# Designing a minibinder against Prp

The target is the ribosomal processing cysteine protease Prp from Spirochaetota.

Target sequence: MIKVIFIKKEKCNSTYAYNFIEISGHASYNSNISLPCAAISFLIQSVSGFLKLHNIEACQDDGDTCSFNLDKLKQFDPDLVDYFVFSLKLIARDFPDDINIIY

Starting binder: MSKEEIIAMLDFGDKYIKEMSLEAIIAYAQLLIAAAKHGYISKKNKKKIKRILKKLKKIENNPKYKKIVKPLIKELEKILKKLD

Here is the predicted structure of the unmutated complex.
């Protein structure tokens, strides 16, 4: 089961009630990965890769948990934040047994 | 997720495919394979498979990724054959 935790670490921007997202329980790479796990993995890797390419320090990965700083991400690309958050919520809505969102 | 929503996510990835990290390329391949197993991939999507195969083959001998990448290549080649 993948856990997606929406976190308020400091005073939030007025747009969101949270300013960090932590994602844990991500499945290892293999060809038998389930559809929801594959979608989350691609979402995580594409956003984090894009941030690294542009030298934006808005993502941390300790091997078990990926953390995204939404305030920094929004300053760089607010449309990317909306895509990221919307996609996470959509996957979790449709696969509640595989993905758990915690606010 | 519907077929249309999964294809849209893959289309979004295609827009950035030249800039994708090795990890993102692997995750894209996993999503394609999972989508194909759900019956969401058709002849219209052959170009997506061909592009990602090209990218994976460039890294298939990388010691960090070869154990993961080689099975993905085999699965994608099977999918491509079935679409013919």
């Amino acid at each position: 089961m993948i856990k997606v935790i929406f976190i308020k670490k400091e005073k939030c921007n007025s747009t969101y009630a949270y300013n960090f997202i932590e994602i844990s329980g991500h499945a290892s790479y293999n060809s038998n990965i389930s559809l929801p796990c594959a979608a989350i993995s691609f979402l995580i890797q594409s956003v984090s890769g894009f941030l690294k390419l542009h030298n934006i320090e808005a993502c941390q990965d300790d091997g078990d948990t990926c953390s995204f700083n939404l305030d920094k991400l929004k300053q760089f690309d607010p449309d990317l934040v909306d895509y990221f958050v919307f996609s996470l919520k959509l996957i979790a809505r449709d696969f509640p047994d595989d993905i758990n969102i915690i606010y | 997720m519907s077929k249309e929503e999964i294809i849209a996510m893959l289309d979004f990835g295609d827009k950035y495919i030249k800039e994708m990290s090795l990890e993102a390329i692997i995750a894209y391949a996993q999503l394609l394979i999972a989508a194909a197993k759900h019956g969401y991939i058709s002849k219209k999507n052959k170009k997506k498979i061909k592009r990602i195969l090209k990218k994976l083959k460039k890294i298939e001998n990388n010691p960090k990724y070869k154990k993961i990448v080689k099975p993905l290549i085999k699965e994608l080649e099977k999918i491509l054959k079935k679409l013919d």

All structures and binding outcomes here are computed, not measured.

## p.Met9Tyr and p.Gln30Val

Do these binder mutations help or hurt? They are predicted to hurt.

In helix 1, Tyr9 keeps methionine's contact with target Ala39 and adds Ser87 and Ile91. In helix 2, Val30 still meets target Ile33 but loses Tyr29 and glutamine's hydrogen bond to the Asn30 backbone. Binder Glu23 and Lys37 also lose interactions. The polar losses may outweigh the added contacts, and the starting design remains the current lead.

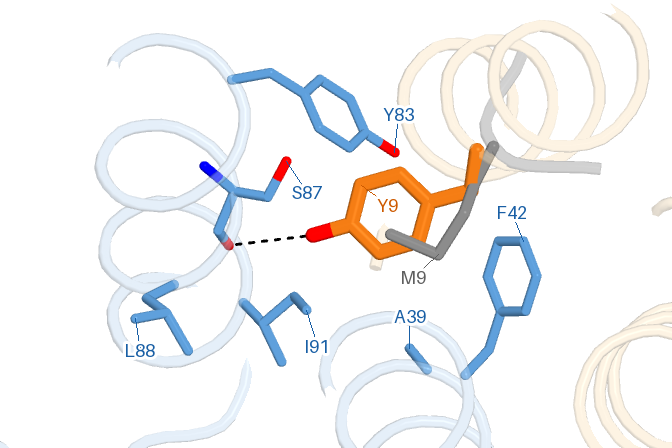
Binder p.Met9Tyr (old side chain gray, new orange) beside target Ala39, Ser87 and Ile91 (blue). Dashes in these pictures mark polar contacts in a single prediction; the discussion ignores those that don't recur across predictions.

## p.Met1Gln and p.Ala27Ser

Which binds more strongly, this variant or the current lead? The variant is predicted to, and it becomes the lead.

Met1 lay against target Leu90, Ile91 and Phe95, whereas Gln1 only grazes Leu90 and Asp94. However, binder Ser2 now hydrogen-bonds to target Asp94, and binder Glu5 no longer sits near that like charge, which may explain the gain. Ser27, in helix 2, keeps alanine's contacts with target Phe42 and Gln45.

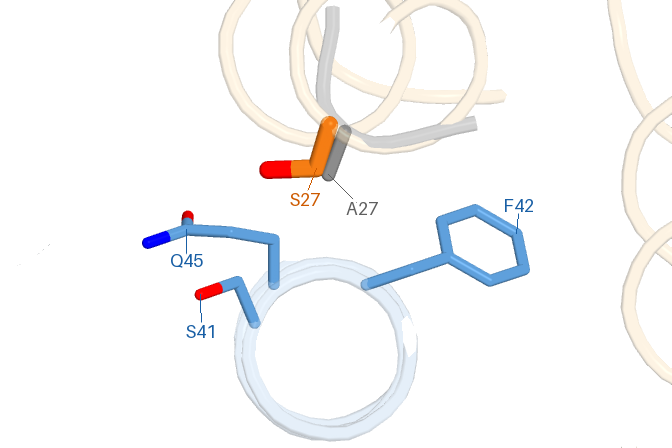
Binder p.Ala27Ser beside target Ser41, Phe42 and Gln45.

## p.Glu23Ala, p.Ala35Ser and p.Glu75Arg

Are these likely to harm binding? Yes, the predicted loss is large, so the lead stays.

In helix 2, Ala23 gives up most of glutamate's contact with target Gln45, while Ser35, like alanine, only brushes target Leu35. In helix 4, Arg75 loses contact with target Ser31. Binder Lys37 also loses its hydrogen bond to Ser31, and binder Ile68 leaves target Tyr29, suggesting a looser hold on that loop.

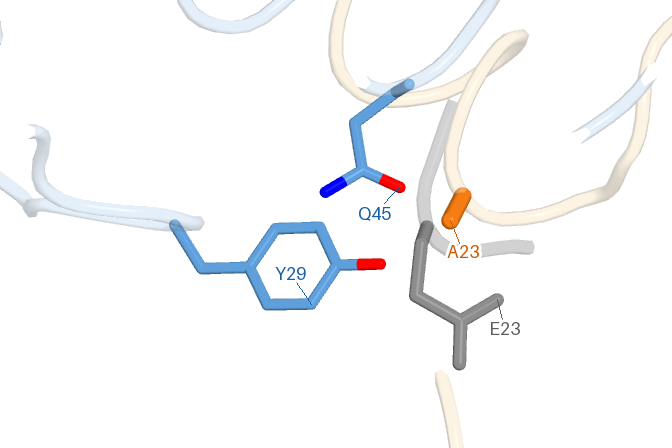
Binder p.Glu23Ala beside target Tyr29 and Gln45.

## p.Glu5Asn and p.Met9Leu

Would you regret ordering this pair? Probably not: predicted binding improves, and both mutations are carried forward.

In helix 1, Asn5 stays against target Leu90 and switches its hydrogen bond from Ser87 to Asp94, while binder Ser2 loses its bonds to Asp94. A neutral amide plausibly suits this acidic neighbor better than glutamate. Leu9 keeps target Ala39 and Phe42 but drops Ile91, and binder Phe12 gains target Tyr83. Either mutation could be responsible.

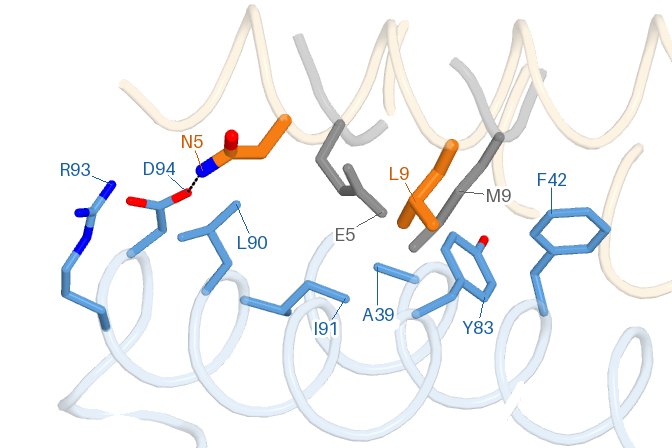
Binder p.Met9Leu and p.Glu5Asn beside target Ala39, Phe42, Leu90 and Asp94.

## p.Gly13Asn and p.Met20Leu

What should we expect here? Probably unchanged binding, so the lead stays.

Asn13, in helix 1, loses glycine's faint contact with target Phe42. Leu20, in the following loop, only skims Phe42 and Ser46, whereas methionine rested on Phe42. Binder Tyr16 gains target Leu80, perhaps offsetting these losses.

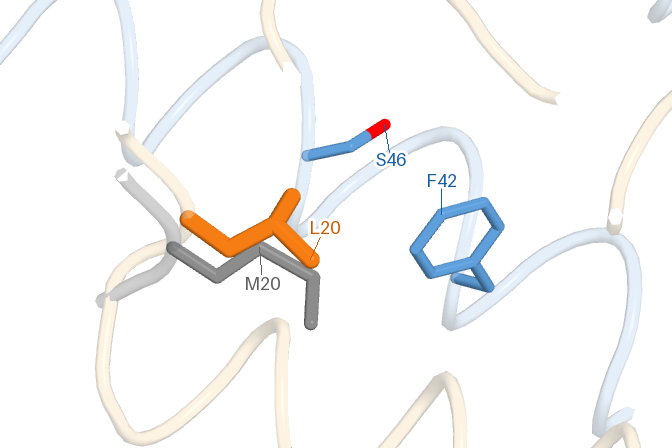
Binder p.Met20Leu beside target Phe42 and Ser46.

## p.Glu23Arg, p.Ala35Phe and p.Leu72Ile

Does this trio help or hurt? It is predicted to hurt and is not kept.

Arg23 still meets target Gln45 but brings a positive charge near target Lys52. Ile72, in helix 4, loses leucine's contact with target Ser31. Repulsion and lost packing may outweigh the fuller contact that Phe35 makes with target Leu35.

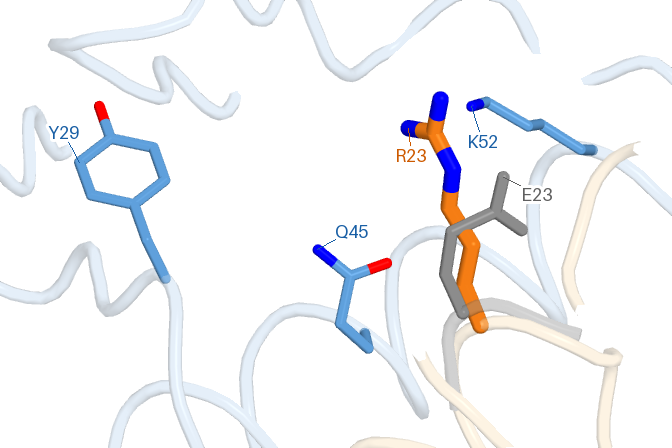
Binder p.Glu23Arg beside target Tyr29, Gln45 and Lys52.

## p.Glu23Asp and p.Ala35Gly

Does this variant or the current lead bind more strongly? Neither: they look equivalent in the prediction, and the lead stays.

Asp23 preserves both the negative charge and the contact with target Gln45. Gly35 remains at the fringe of target Leu35, so alanine's methyl group seems to contribute little.

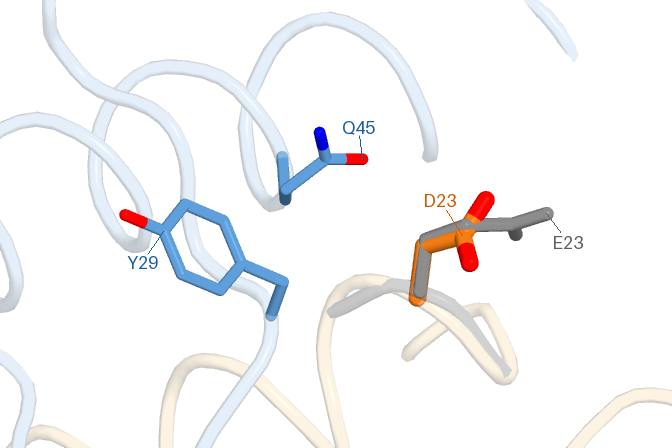
Binder p.Glu23Asp beside target Tyr29 and Gln45.

## p.Phe12Leu and p.Leu31Gly

Is this pair likely to be harmful? Yes, it is predicted to be far worse and is discarded.

The variant cannot be placed reliably on the target, so its contacts are unknown. In the lead, Phe12 lies against target Tyr83, and Leu31, in helix 2, covers target Ala38, Ala39 and Phe42. Glycine removes that hydrophobic side chain and can destabilize a helix, though losing the ring at 12 may also matter.

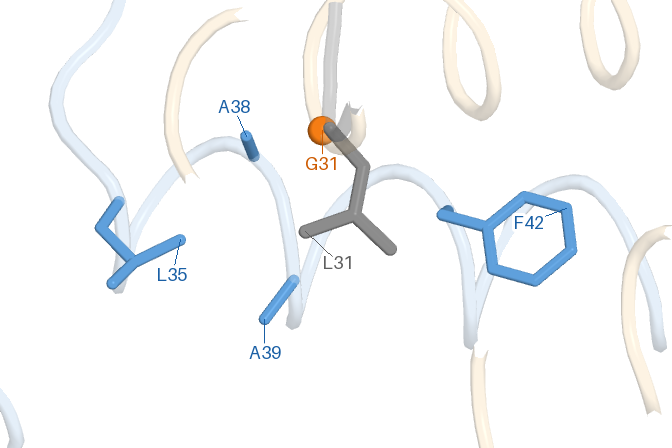
Binder p.Leu31Gly, overlaid on the lead's pose, beside target Leu35, Ala38, Ala39 and Phe42.

## p.Asn5His, p.Leu31Ile and p.Pro71Gln

Would you regret ordering these? Probably: predicted binding falls sharply, so the lead stays.

His5 touches target Ser87, Leu90 and Ile91 but lacks the hydrogen bond to Asp94. Ile31 meets the same residues as leucine, though binder Leu9 loses target Ala39. Gln71, in helix 4, newly grazes target Ser31, and binder Tyr65 gains target Tyr29. Isoleucine's branching may fit poorly, but the contacts do not explain so large a drop.

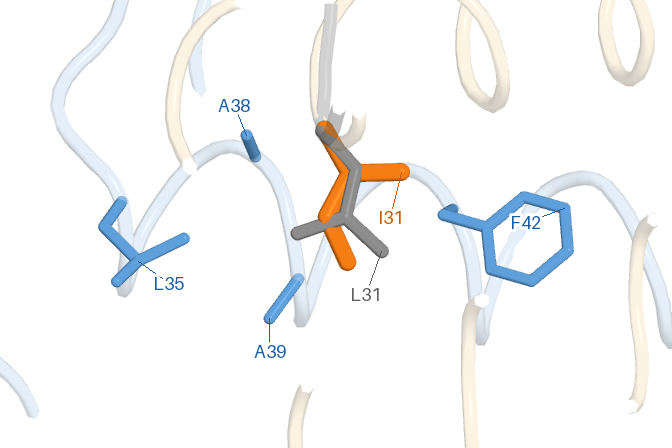
Binder p.Leu31Ile beside target Ala38, Ala39 and Phe42.

## p.Ile6Gly and p.Ala35Pro

What is the expected outcome? Greatly diminished binding, and neither mutation is kept.

No dependable bound arrangement emerges. In the lead, Ile6 in helix 1 rests against target Leu35, which Ala35 only brushes. Glycine removes a hydrophobic contact and proline may distort helix 2, and either could unsettle this patch.

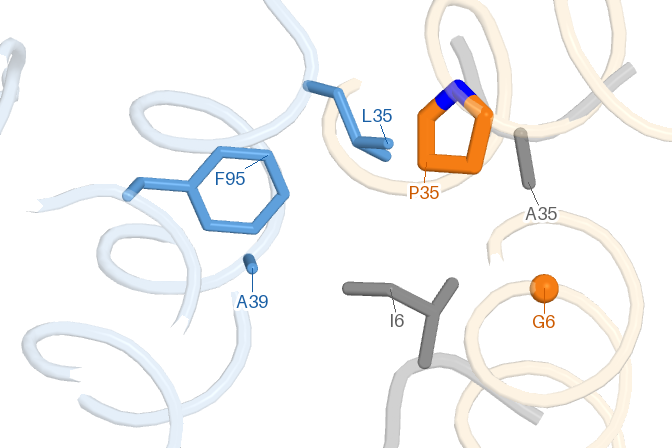
Binder p.Ile6Gly and p.Ala35Pro, overlaid on the lead's pose, beside target Leu35, Ala39 and Phe95.

## p.Met20Phe and p.Ser21Lys

Do these loop mutations help or hurt? Neither, according to the prediction, so the lead stays.

Phe20 keeps target Phe42 and adds Ser46 and Phe50. Lys21 trades light contact with target Gln45 and Gly49 for light contact with Leu53. With leucine also tolerated, position 20 appears to accept varied hydrophobic side chains.

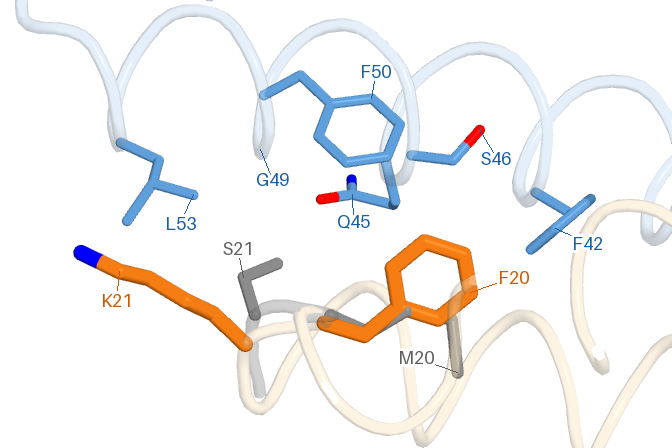
Binder p.Met20Phe and p.Ser21Lys beside target Phe42, Ser46, Phe50 and Leu53.

## p.Asn5Lys and p.Ile68Val

Which binds more strongly, variant or lead? The current lead is predicted to, and it stays.

Lys5 keeps target Leu90 but hydrogen-bonds to Ser87 instead of Asp94, despite the attractive charge. Binder Ser2 regains a backbone bond to Asp94, while binder Phe12 loses target Tyr83. Val68, in helix 4, still meets target Tyr29. The altered helix 1 contacts are a possible cause.

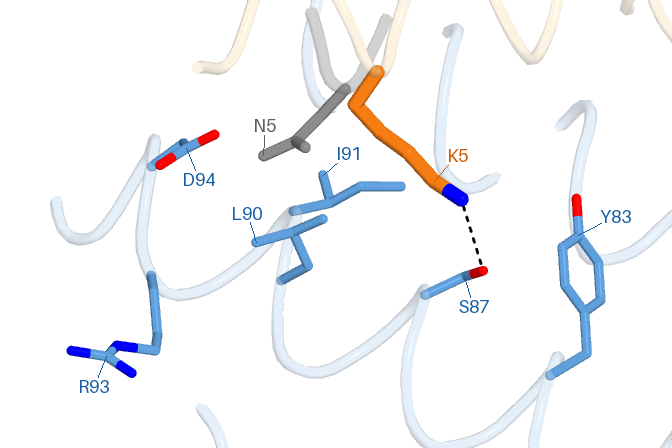
Binder p.Asn5Lys beside target Tyr83, Ser87, Leu90 and Asp94.

## p.Gln1Asn, p.Glu23Val and p.Leu31Tyr

Are these likely to do harm? Yes, the predicted loss is severe, and they are set aside.

The variant's placement is too uncertain to assign contacts. Gln1 only grazed target Arg93 and Asp94, so the other mutations are likelier causes. Valine removes the acid beside target Gln45, and tyrosine may be too bulky for leucine's place against target Ala38, Ala39 and Phe42.

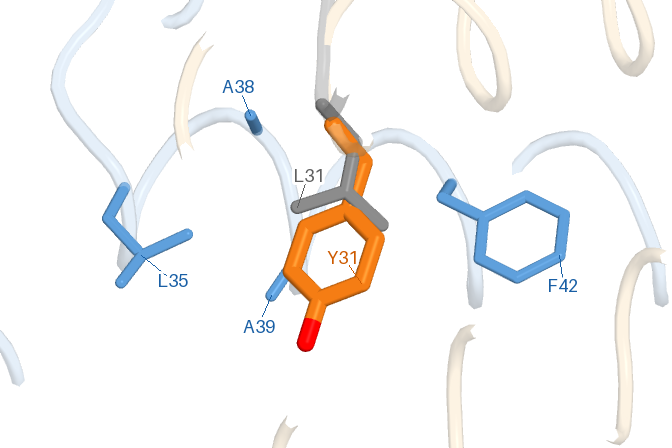
Binder p.Leu31Tyr beside target Ala38, Ala39 and Phe42.

## p.Ile26Tyr and p.Gln30Ile

Would you regret ordering this variant? Probably, as predicted binding worsens; the lead stays.

Position 26, in helix 2, has no lasting target contact with either residue. Ile30 touches target Tyr29 and Ile33 but cannot make glutamine's hydrogen bond to the Asn30 backbone, and binder Glu23 leaves target Gln45. Both losses also accompanied Val30, suggesting that glutamine's amide matters.

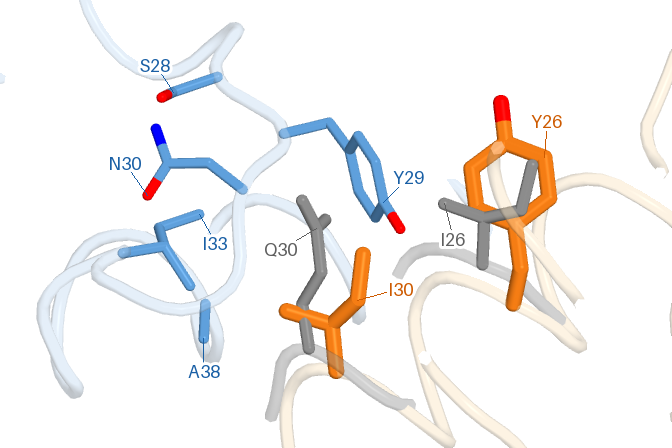
Binder p.Gln30Ile and p.Ile26Tyr beside target Tyr29, Asn30 and Ile33.

## p.Gly13Asn, p.Glu19Lys and p.Pro71Ala

What outcome should we expect? Probably improved binding, and all three enter the lead.

Asn13 now rests against target Phe42, which glycine only skimmed. Lys19, in the loop, grazes target Leu53 as glutamate did, and Ala71 newly brushes target Ser31. Binder Leu10 gains target Phe42 as binder Met20 loses it, Phe12 reaches target Leu80, and Tyr16 hydrogen-bonds to target Asp77. Helix 1 seems better seated, but Asn13 brought no gain alongside Leu20, so it cannot take sole credit.

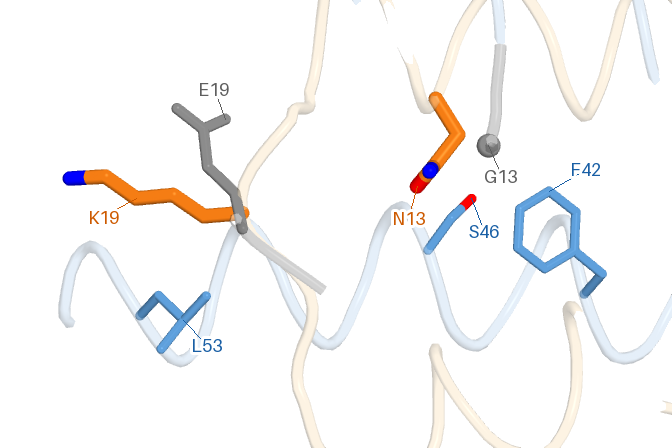
Binder p.Gly13Asn and p.Glu19Lys beside target Phe42, Ser46 and Leu53.

## p.Ile6Val and p.Lys19Arg

Do these help or hurt? Neither is predicted, so the lead stays.

Val6 keeps the contact with target Leu35, suggesting that a smaller hydrophobic side chain suffices. Arg19 lies more fully against target Leu53 without evident benefit.

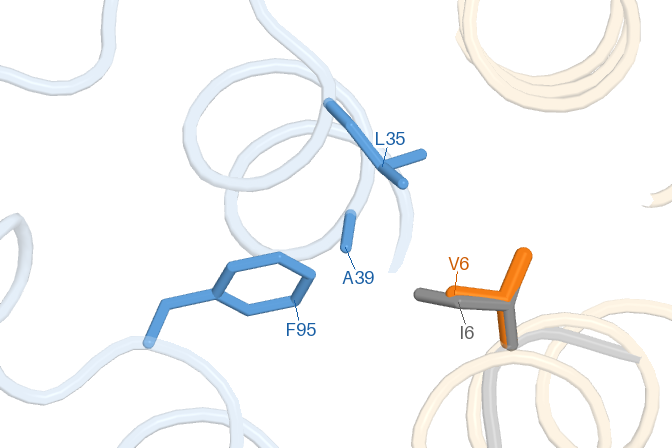
Binder p.Ile6Val beside target Leu35, Ala39 and Phe95.

## The resulting design

The best design carries p.Met1Gln, p.Glu5Asn, p.Met9Leu, p.Gly13Asn, p.Glu19Lys, p.Ala27Ser and p.Pro71Ala. It is predicted to bind far better than the start, with a confidently modelled interface.

Final binder: QSKENIIALLDFNDKYIKKMSLEAIISYAQLLIAAAKHGYISKKNKKKIKRILKKLKKIENNPKYKKIVKALIKELEKILKKLD

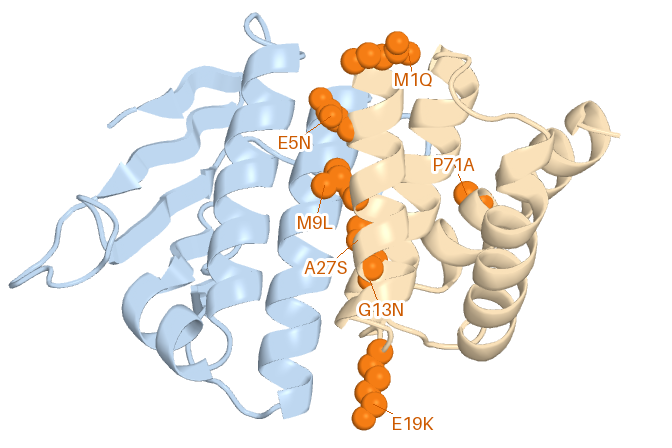
The final complex, with the target pale blue, the binder pale orange and side chains that differ from the start as orange spheres.

## What this target wants from a binder

The predictions favor hydrophobic cover for target Leu35, Ala38, Ala39 and Phe42: leucine at binder positions 9 and 31, and isoleucine or valine at 6. Binder Leu10, Asn13, Ser27 and Tyr28 also surround Phe42, while aromatic Phe12 meets target Leu80 and Tyr83.

Around this core they favor polar partners: binder Asn5 for target Asp94, Tyr16 for Asp77, Gln30 for the loop backbone at Asn30, and glutamate or aspartate at 23 beside Gln45. Binder Lys37, Ile68 and Leu72 also hold that target loop, while positions 19 to 21 appear tolerant.

The predictions argue against replacing binder Leu31, Asn5 or Gln30, removing the acid at 23, or introducing glycine at 6 or proline at 35. Since every trial combines mutations, these preferences remain inferences.